# Nanobody mutations against a bacterial DUF5678 domain-containing protein

Target, a bacterial DUF5678 domain-containing protein: MTDQPMRITMEEVTDPAELAQAREQDERFARNSAWLQRHATEIYTRYRGKCICVAGEELFTADSPEEALSQARAAHPEEGGSILMRYIPREKVARIYAY

Starting nanobody, numbered sequentially along the chain: QVQLVESGGGLVQPGGSLRLSCAASGFPPFTFPNYSMGWFRQAPGQGLEAVAAISGLEGRTYYADSVKGRFTISRDNSKNTLYLQMNSLRAEDTAVYYCAAAERPDIYSASDADYWGQGTLVTVSS

The two are predicted to dock like this:
Amino acid sequence: MTDQPMRITMEEVTDPAELAQAREQDERFARNSAWLQRHATEIYTRYRGKCICVAGEELFTADSPEEALSQARAAHPEEGGSILMRYIPREKVARIYAY
Amino acid sequence: QVQLVESGGGLVQPGGSLRLSCAASGFPPFTFPNYSMGWFRQAPGQGLEAVAAISGLEGRTYYADSVKGRFTISRDNSKNTLYLQMNSLRAEDTAVYYCAAAERPDIYSASDADYWGQGTLVTVSS
């Protein structure tokens, strides 16, 4: 029996504004992930070998992850950490982006 | 299969420094930045304590009050690696240090973590 409930005491962050911001980031990330799932067949067919980002439920593609991220940040500065990043394989593979 | 492996622990005198690394592997290419990361520790006979956390993309950091100003969390997304620079070490920092990852913008608690390393021992002693 090695598993025990882990209790974390980060120094208290109970500020309602910080908690609301974290919730908004989680929700934006989830919307972007769901958006990608809905469009996965098209995206994984059309953009083989490309890096992609999804922000604001909008797709950005480039040859490098840095460039795709830069495009996404420029278009959606509010997305912050909610930007979803993926590489589309050159060869057809089973789902590799599933969570 | 995602794996997290900590390294850099050891024996150090009070006031000394150590740098911990956490090497991540098995993530799909370029997806490491989607993961928030954290360092947690467990001293002998104690529960698990959060030490520091860092977001994947924005670089937002959180620290336990007991380590603020002495420890610095950082990450290199090009190397899939998380770091913890520990300065001005004290006997109370003695613990097994664990790396954790969560697929969400921020990690707030151990229960958020999807993946854990096996830990690296840090002993601060004369």
């Amino acid at each position: 029996m090695t598993d025990q409930p882990m209790r974390i005491t980060m120094e208290e962050v109970t500020d309602p504004a910080e908690l609301a911001q974290a919730r908004e980031q989680d929700e934006r990330f989830a919307r972007n992930s769901a958006w990608l799932q809905r469009h996965a067949t098209e995206i994984y067919t059309r953009y083989r070998g490309k890096c992609i980002c999804v922000a604001g439920e909008e797709l950005f593609t480039a040859d490098s992850p840095e460039e795709a991220l830069s495009q996404a940040r420029a278009a959606h500065p509010e997305e912050g950490g909610s930007i979803l990043m993926r590489y589309i394989p050159r060869e057809k593979v089973a789902r590799i982006y599933a969570y | 299969q995602v794996q997290l492996v900590e390294s850099g622990g050891g024996l150090v005198q009070p006031g000394g420094s150590l740098r911990l690394s956490c090497a991540a592997s098995g993530f799909p290419p370029f997806t490491f930045p989607n993961y928030s990361m954290g360092w947690f520790r467990q001293a002998p006979g104690q529960g698990l304590e959060a030490v520091a956390a860092i977001s994947g993309l924005e670089g937002r950091t959180y620290y336990a009050d007991s380590v603020k100003g002495r420890f610095t969390i950082s990450r290199d997304n090009s190397k899939n690696t998380l770091y913890l620079q520990m300065n001005s070490l004290r006997a109370e920092d003695t613990a097994v240090y664990y790396c954790a990852a969560a697929e969400r913008p921020d990690i707030y608690s151990a229960s958020d973590a999807d993946y854990w390393g096996q830990g690296t021992l840090v002993t601060v002693s004369s």

None of these binders was made or assayed; all structures and binding effects were predictions.

## 1. P33→I, E58→T, R60→T

Together, P33→I, E58→T and R60→T were predicted to reduce binding, and the starting design remained the parent. In CDR2, E58 had hydrogen-bonded to target Q25 and packed against G80 and G81, while binder P33 and R60 made only glancing contacts. The mutant could not be placed reliably, so the cause stayed uncertain.

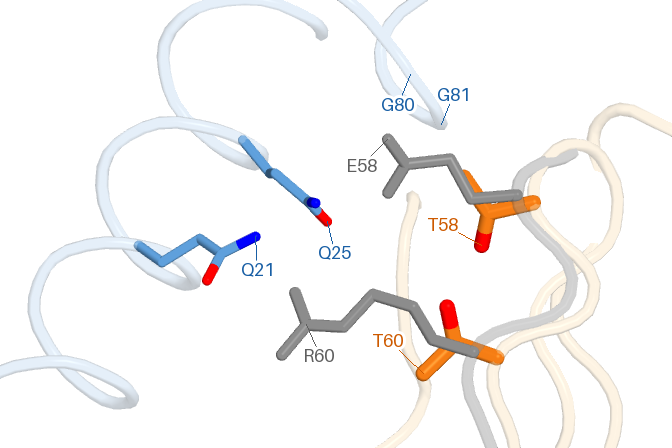
E58→T and R60→T near target Q21, Q25, G80 and G81, with old side chains gray, new ones orange and target residues blue. Dashes in these pictures mark polar contacts in a single prediction; some don't hold up in repeat predictions, and the text doesn't count them.

## 2. N34→Q

N34→Q in CDR1 left predicted binding about as it was and was not kept. The longer amide preserved the packing and backbone hydrogen bond with target M85, though it lost contact with target F29.

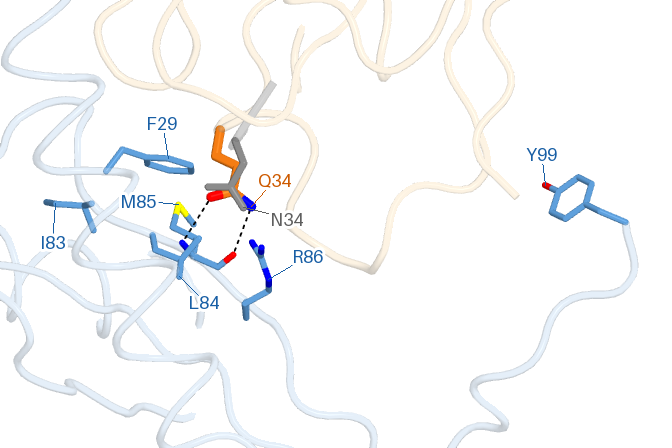
N34→Q beside target F29, I83, M85 and R86.

## 3. N34→Q, E58→D

When introduced together, N34→Q and E58→D impaired predicted binding, and the parent stayed. No dependable pose emerged. Since N34→Q alone had been neutral, E58→D was the likelier cause, perhaps because aspartate was too short to reach target Q25.

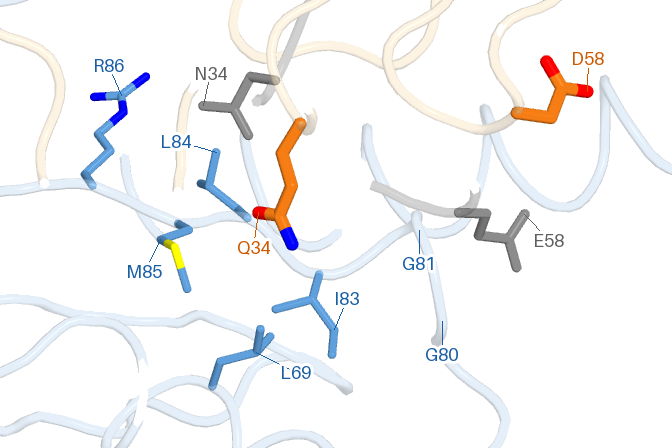
N34→Q and E58→D with target G80, G81, I83 and M85.

## 4. Y108→F

The Y108→F mutant showed improved predicted binding and became the parent. Without its hydroxyl, this CDR3 ring left target A22 and only grazed M10. The benefit may have arisen elsewhere: binder N34 gained hydrogen bonds to target R86 and the I83 backbone, and binder Y62 settled against target E18.

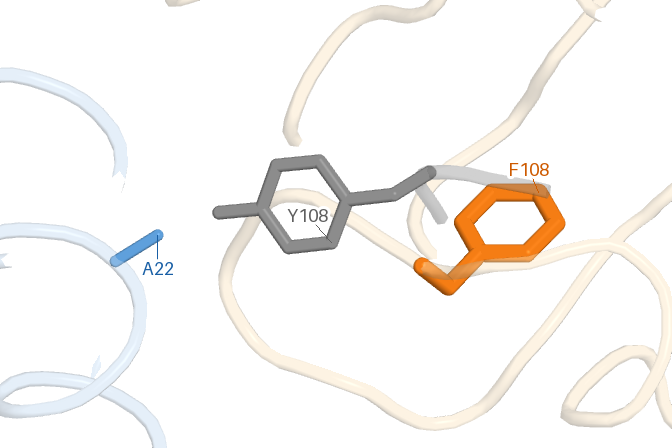
Y108→F next to target A22.

## 5. P29→E, T31→L

Adding P29→E and T31→L to CDR1 was expected to tighten binding, and both were carried forward. Position 29 brushed target Y87 before and after. Binder T31 had lacked a stable contact, whereas leucine packed against target M85 and R86. That added nonpolar surface plausibly helped, although neither mutation was tried alone.

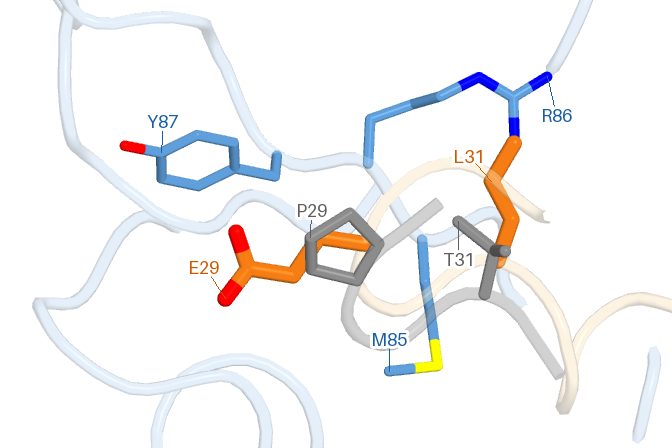
P29→E and T31→L along target M85, R86 and Y87.

## 6. P105→A, D106→F, A110→P

For P105→A, D106→F and A110→P in CDR3, the prediction was reduced binding, so the parent stood. Binder A105 kept target Q25 and D26, adding a hydrogen bond from its backbone to D26, but lost proline's packing against F29 and G81. Binder F106 rested on target A22, and position 110 moved from target M6 to R7. Losing the ring at 105 may have outweighed the new contacts.

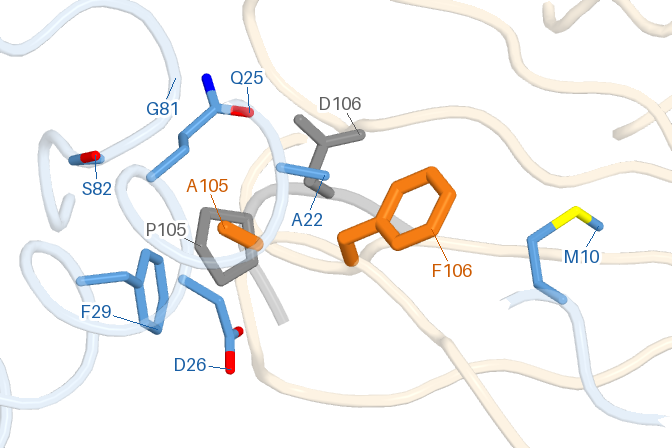
P105→A and D106→F among target A22, Q25, D26, F29 and G81.

## 7. P28→E, D106→F, A110→P

P28→E, D106→F and A110→P strengthened modelled binding, giving a new parent. Where binder D106 had skimmed the surface, phenylalanine packed against nonpolar target M10 and A22. Binder E28 lightly touched target Y87 and R95, binder P110 had no lasting contact, and framework L48 gained a backbone hydrogen bond with target I8. The contrast with mutant 6 suggested that keeping P105, adding E28, or both made the difference.

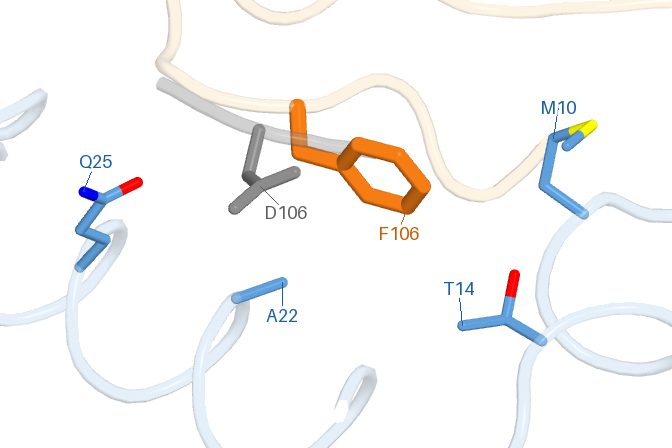
D106→F with target M10, T14, A22 and Q25.

## 8. P33→I, A102→V, A113→M

Introducing P33→I, A102→V and A113→M improved computed binding, and all three joined the parent. In CDR1, I33 packed against target M85, which proline had only grazed, while neither CDR3 position held a contact before or after. Neighbouring contacts also rearranged, with binder L57 trading target M85 for G81. Better hydrophobic packing around M85 was a possible explanation, though no mutation was isolated.

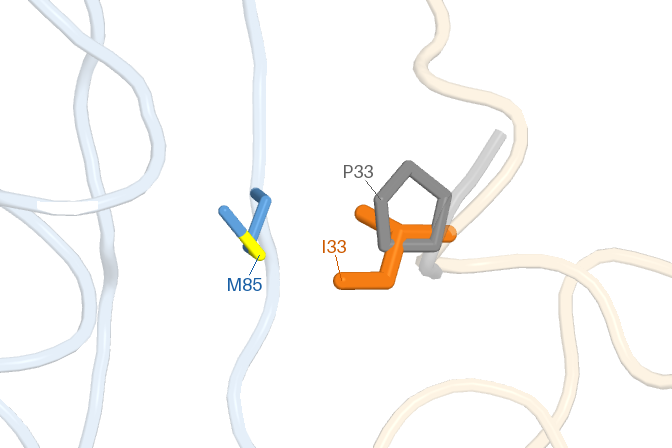
P33→I beside target M85.

## 9. E28→D

The E28→D mutant showed essentially unchanged predicted binding and was not adopted. Both acids lay against target Y87, suggesting that length mattered little at this CDR1 position.

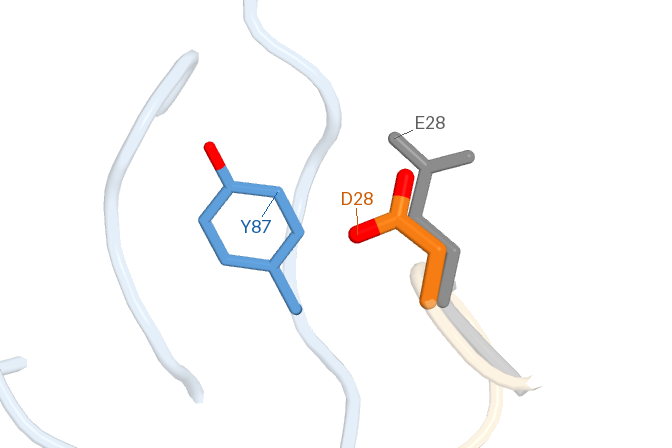
E28→D beside target Y87.

## 10. I33→L, R104→Y, F108→Q

Adding I33→L, R104→Y and F108→Q was expected to make binding far weaker, and the parent was retained. Binder L33 still met target M85, but binder Y104 replaced a salt bridge to target D26 with packing against D26 and F29. The parent's F108 by now lay against target E11, L19, A22, R23 and D26; glutamine offered only a hydrogen bond to D26. Either CDR3 loss could have been costly.

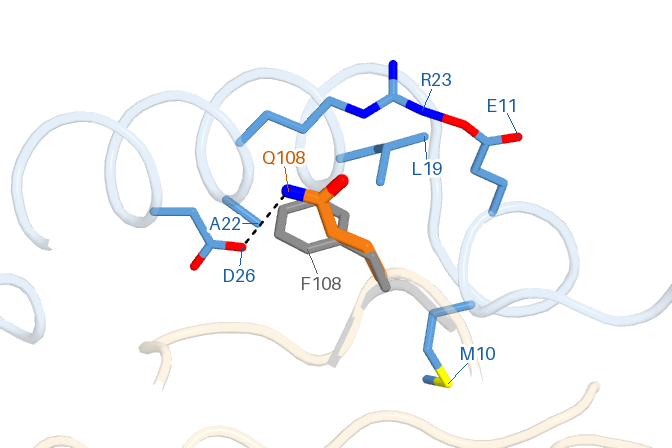
F108→Q among target E11, L19, A22, R23 and D26.

## 11. R60→Q, R104→Y

The prediction for R60→Q with R104→Y was greatly reduced binding, and neither was kept. Binder position 60 lost only a faint contact with target Q21. Binder Y104 packed against target F29 and R86 in a different overall pose, again without the D26 salt bridge. This suggested that the charge pair helped to anchor CDR3.

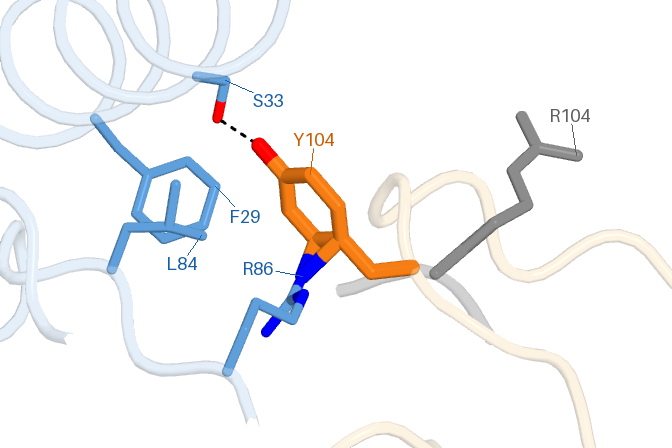
R104→Y near target F29, S33, L84 and R86, with the old binder laid onto the new pose.

## 12. E29→P, I107→V

E29→P and I107→V weakened predicted binding, leaving the parent in place. Binder E29 had come to hydrogen-bond with target Y44, pack against Y44 and P89, and pair backbones with Y87. Proline, lacking both a carboxylate and a backbone NH, merely leaned on Y87. The smaller V107 in CDR3 scarcely reached target M10. New hydrogen bonds from binder E58 and F108 apparently did not compensate.

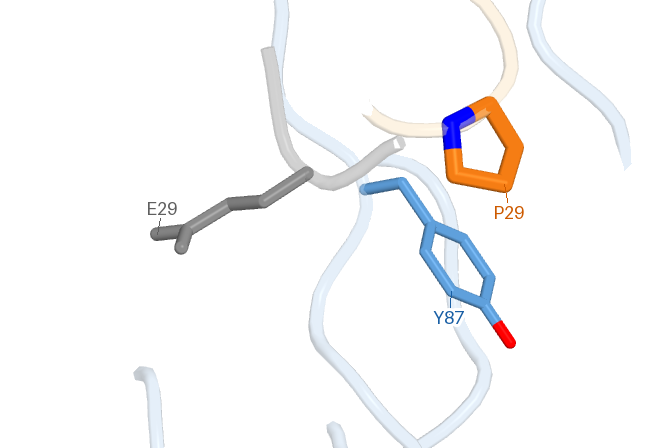
E29→P beside target Y87, with the old binder laid onto the new pose.

## 13. E103→A, P105→T

When placed in CDR3, E103→A and P105→T severely impaired predicted binding and were dropped. Binder E103 had formed a salt bridge with target R86 and packed against F29, while binder P105 had nestled among target Q25, D26, F29 and G81. Disturbing both sites probably removed an anchor, but there was no trustworthy pose to check.

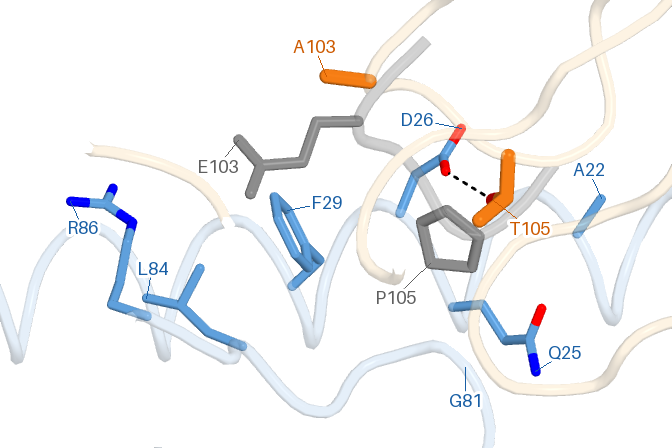
E103→A and P105→T with target Q25, D26, F29, G81 and R86.

## 14. E28→D, E103→A, F108→Y

The mutant carrying E28→D, E103→A and F108→Y showed much lower modelled binding and was set aside. Binder D28 lost target Y87, while binder Y108 stayed well engaged, with backbone hydrogen bonds to target M10 and E11. Binder A103 lost the salt bridge to target R86 and most contact with F29. As in mutant 13, E103→A was a likely contributor, although tyrosine at 108 had also fared worse than phenylalanine earlier.

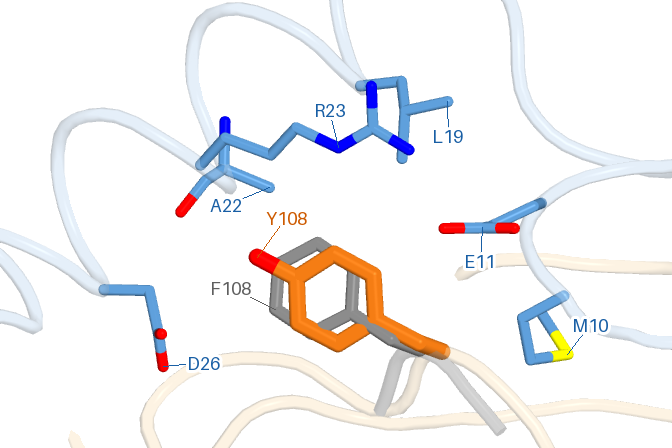
F108→Y among target M10, E11, L19, A22 and R23.

## 15. E29→P, L31→E, P110→A

Adding E29→P, L31→E and P110→A was expected to weaken binding greatly, so the parent was unchanged. The pose shifted, and position 29 again lost its hydrogen bonds to target Y44 and Y87. Binder E31 gave up leucine's packing against target M85 and R86, suggesting that this spot preferred a nonpolar side chain despite the nearby arginine. Position 110 had little contact to lose.

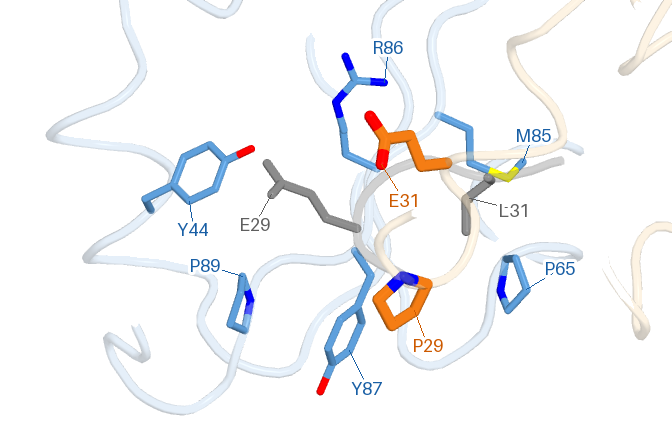
E29→P and L31→E with target Y44, M85, R86, Y87 and P89.

## 16. E29→N, L57→Y, Y62→W

E29→N, L57→Y and Y62→W were predicted to reduce binding sharply and were not carried forward. In CDR2, Y57 added target R73, G80 and M85 to leucine's contacts and hydrogen-bonded to the target backbone, while binder W62 packed against target M10. However, binder N29 lost its hold on target Y44, Y87 and P89, and binder N34 lost its bond to target I83. The CDR1 losses may have outweighed the broader CDR2 contact.

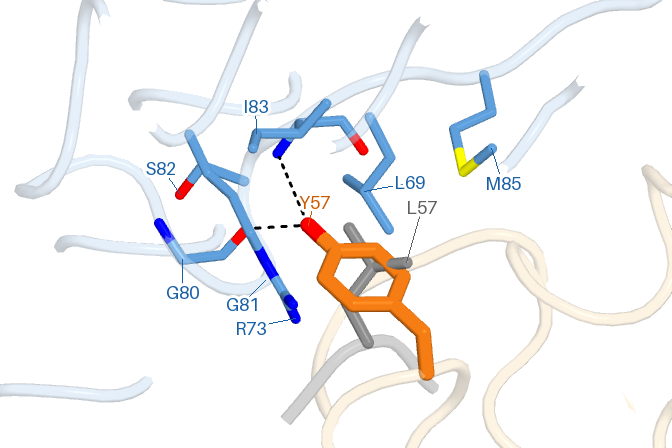
L57→Y among target L69, R73, G80, G81, I83 and M85.

## 17. L57→S, S111→N

L57→S and S111→N weakened computed binding, and the parent stayed. Binder L57 had packed against target L69, G81 and I83, whereas serine only skimmed R73, G80 and G81, probably being too small and polar for that patch. Binder N34 again lost its bond to target I83. CDR3 position 111 made no consistent contact in either form.

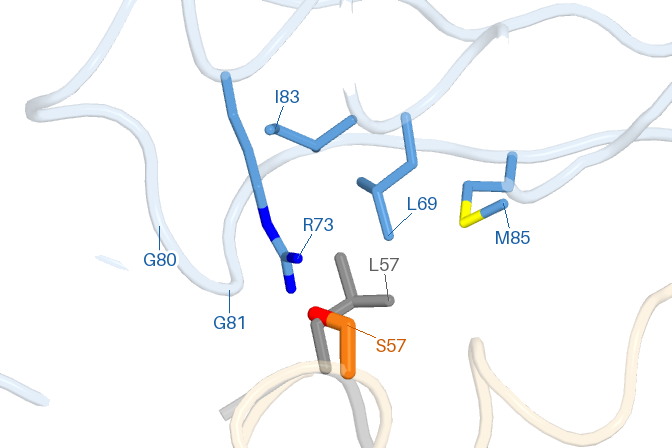
L57→S near target L69, R73, G80, G81 and I83.

## 18. E58→P, R60→N

When introduced into CDR2, E58→P and R60→N strongly impaired predicted binding, and neither was kept. Proline lost the hydrogen bond to target Q25 and the packing against G80 and G81, and may also have strained the loop. Binder R60 had only brushed target Q21, making position 58 the likelier cause.

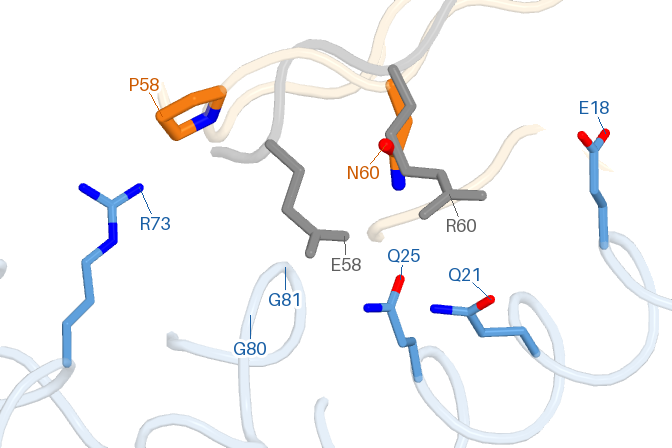
E58→P and R60→N with target Q21, Q25, G80 and G81.

## The best design and what the predictions favored

Mutant 8 was the best overall, with predicted binding far better than the start and a confidently modelled interface. It carried P28→E, P29→E, T31→L, P33→I, A102→V, D106→F, Y108→F, A110→P and A113→M.

Final sequence: QVQLVESGGGLVQPGGSLRLSCAASGFEEFLFINYSMGWFRQAPGQGLEAVAAISGLEGRTYYADSVKGRFTISRDNSKNTLYLQMNSLRAEDTAVYYCAAVERPFIFSPSDMDYWGQGTLVTVSS

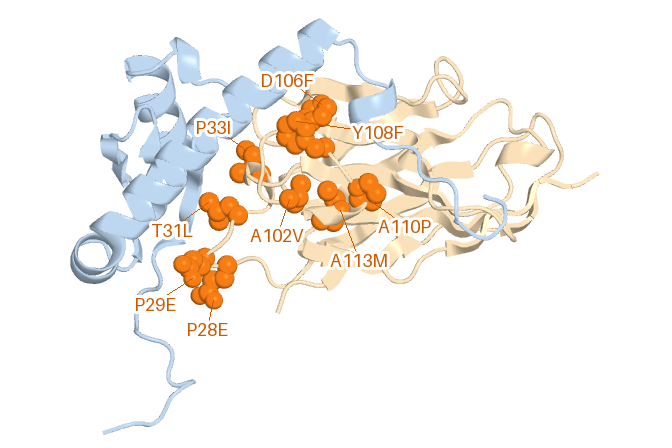
The final complex, with the target pale blue, the binder pale orange and side chains that differ from the start as orange spheres.

In CDR3, the predictions favored charge pairs beside nonpolar packing. Binder E103 and R104 paired with target R86 and D26 respectively, and binder P105 sat against target Q25, D26, F29 and G81. Hydrophobic binder F106, I107 and F108 together covered target M10, L19 and A22.

In CDR1, they favored glutamate at 29 for target Y44 and Y87, aliphatic side chains at 31 and 33 around target M85, and an amide at 34 to bond with the target backbone. Either acid served at 28. In CDR2, they favored leucine at 57 against target L69 and I83, and glutamate at 58 reaching target Q25.

The predictions disfavored removing either salt bridge, replacing P105, putting proline at 29 or 58, or placing polar side chains at 31, 57 or 108. Most of these preferences were inferred from combined mutations, so each position's share remained uncertain.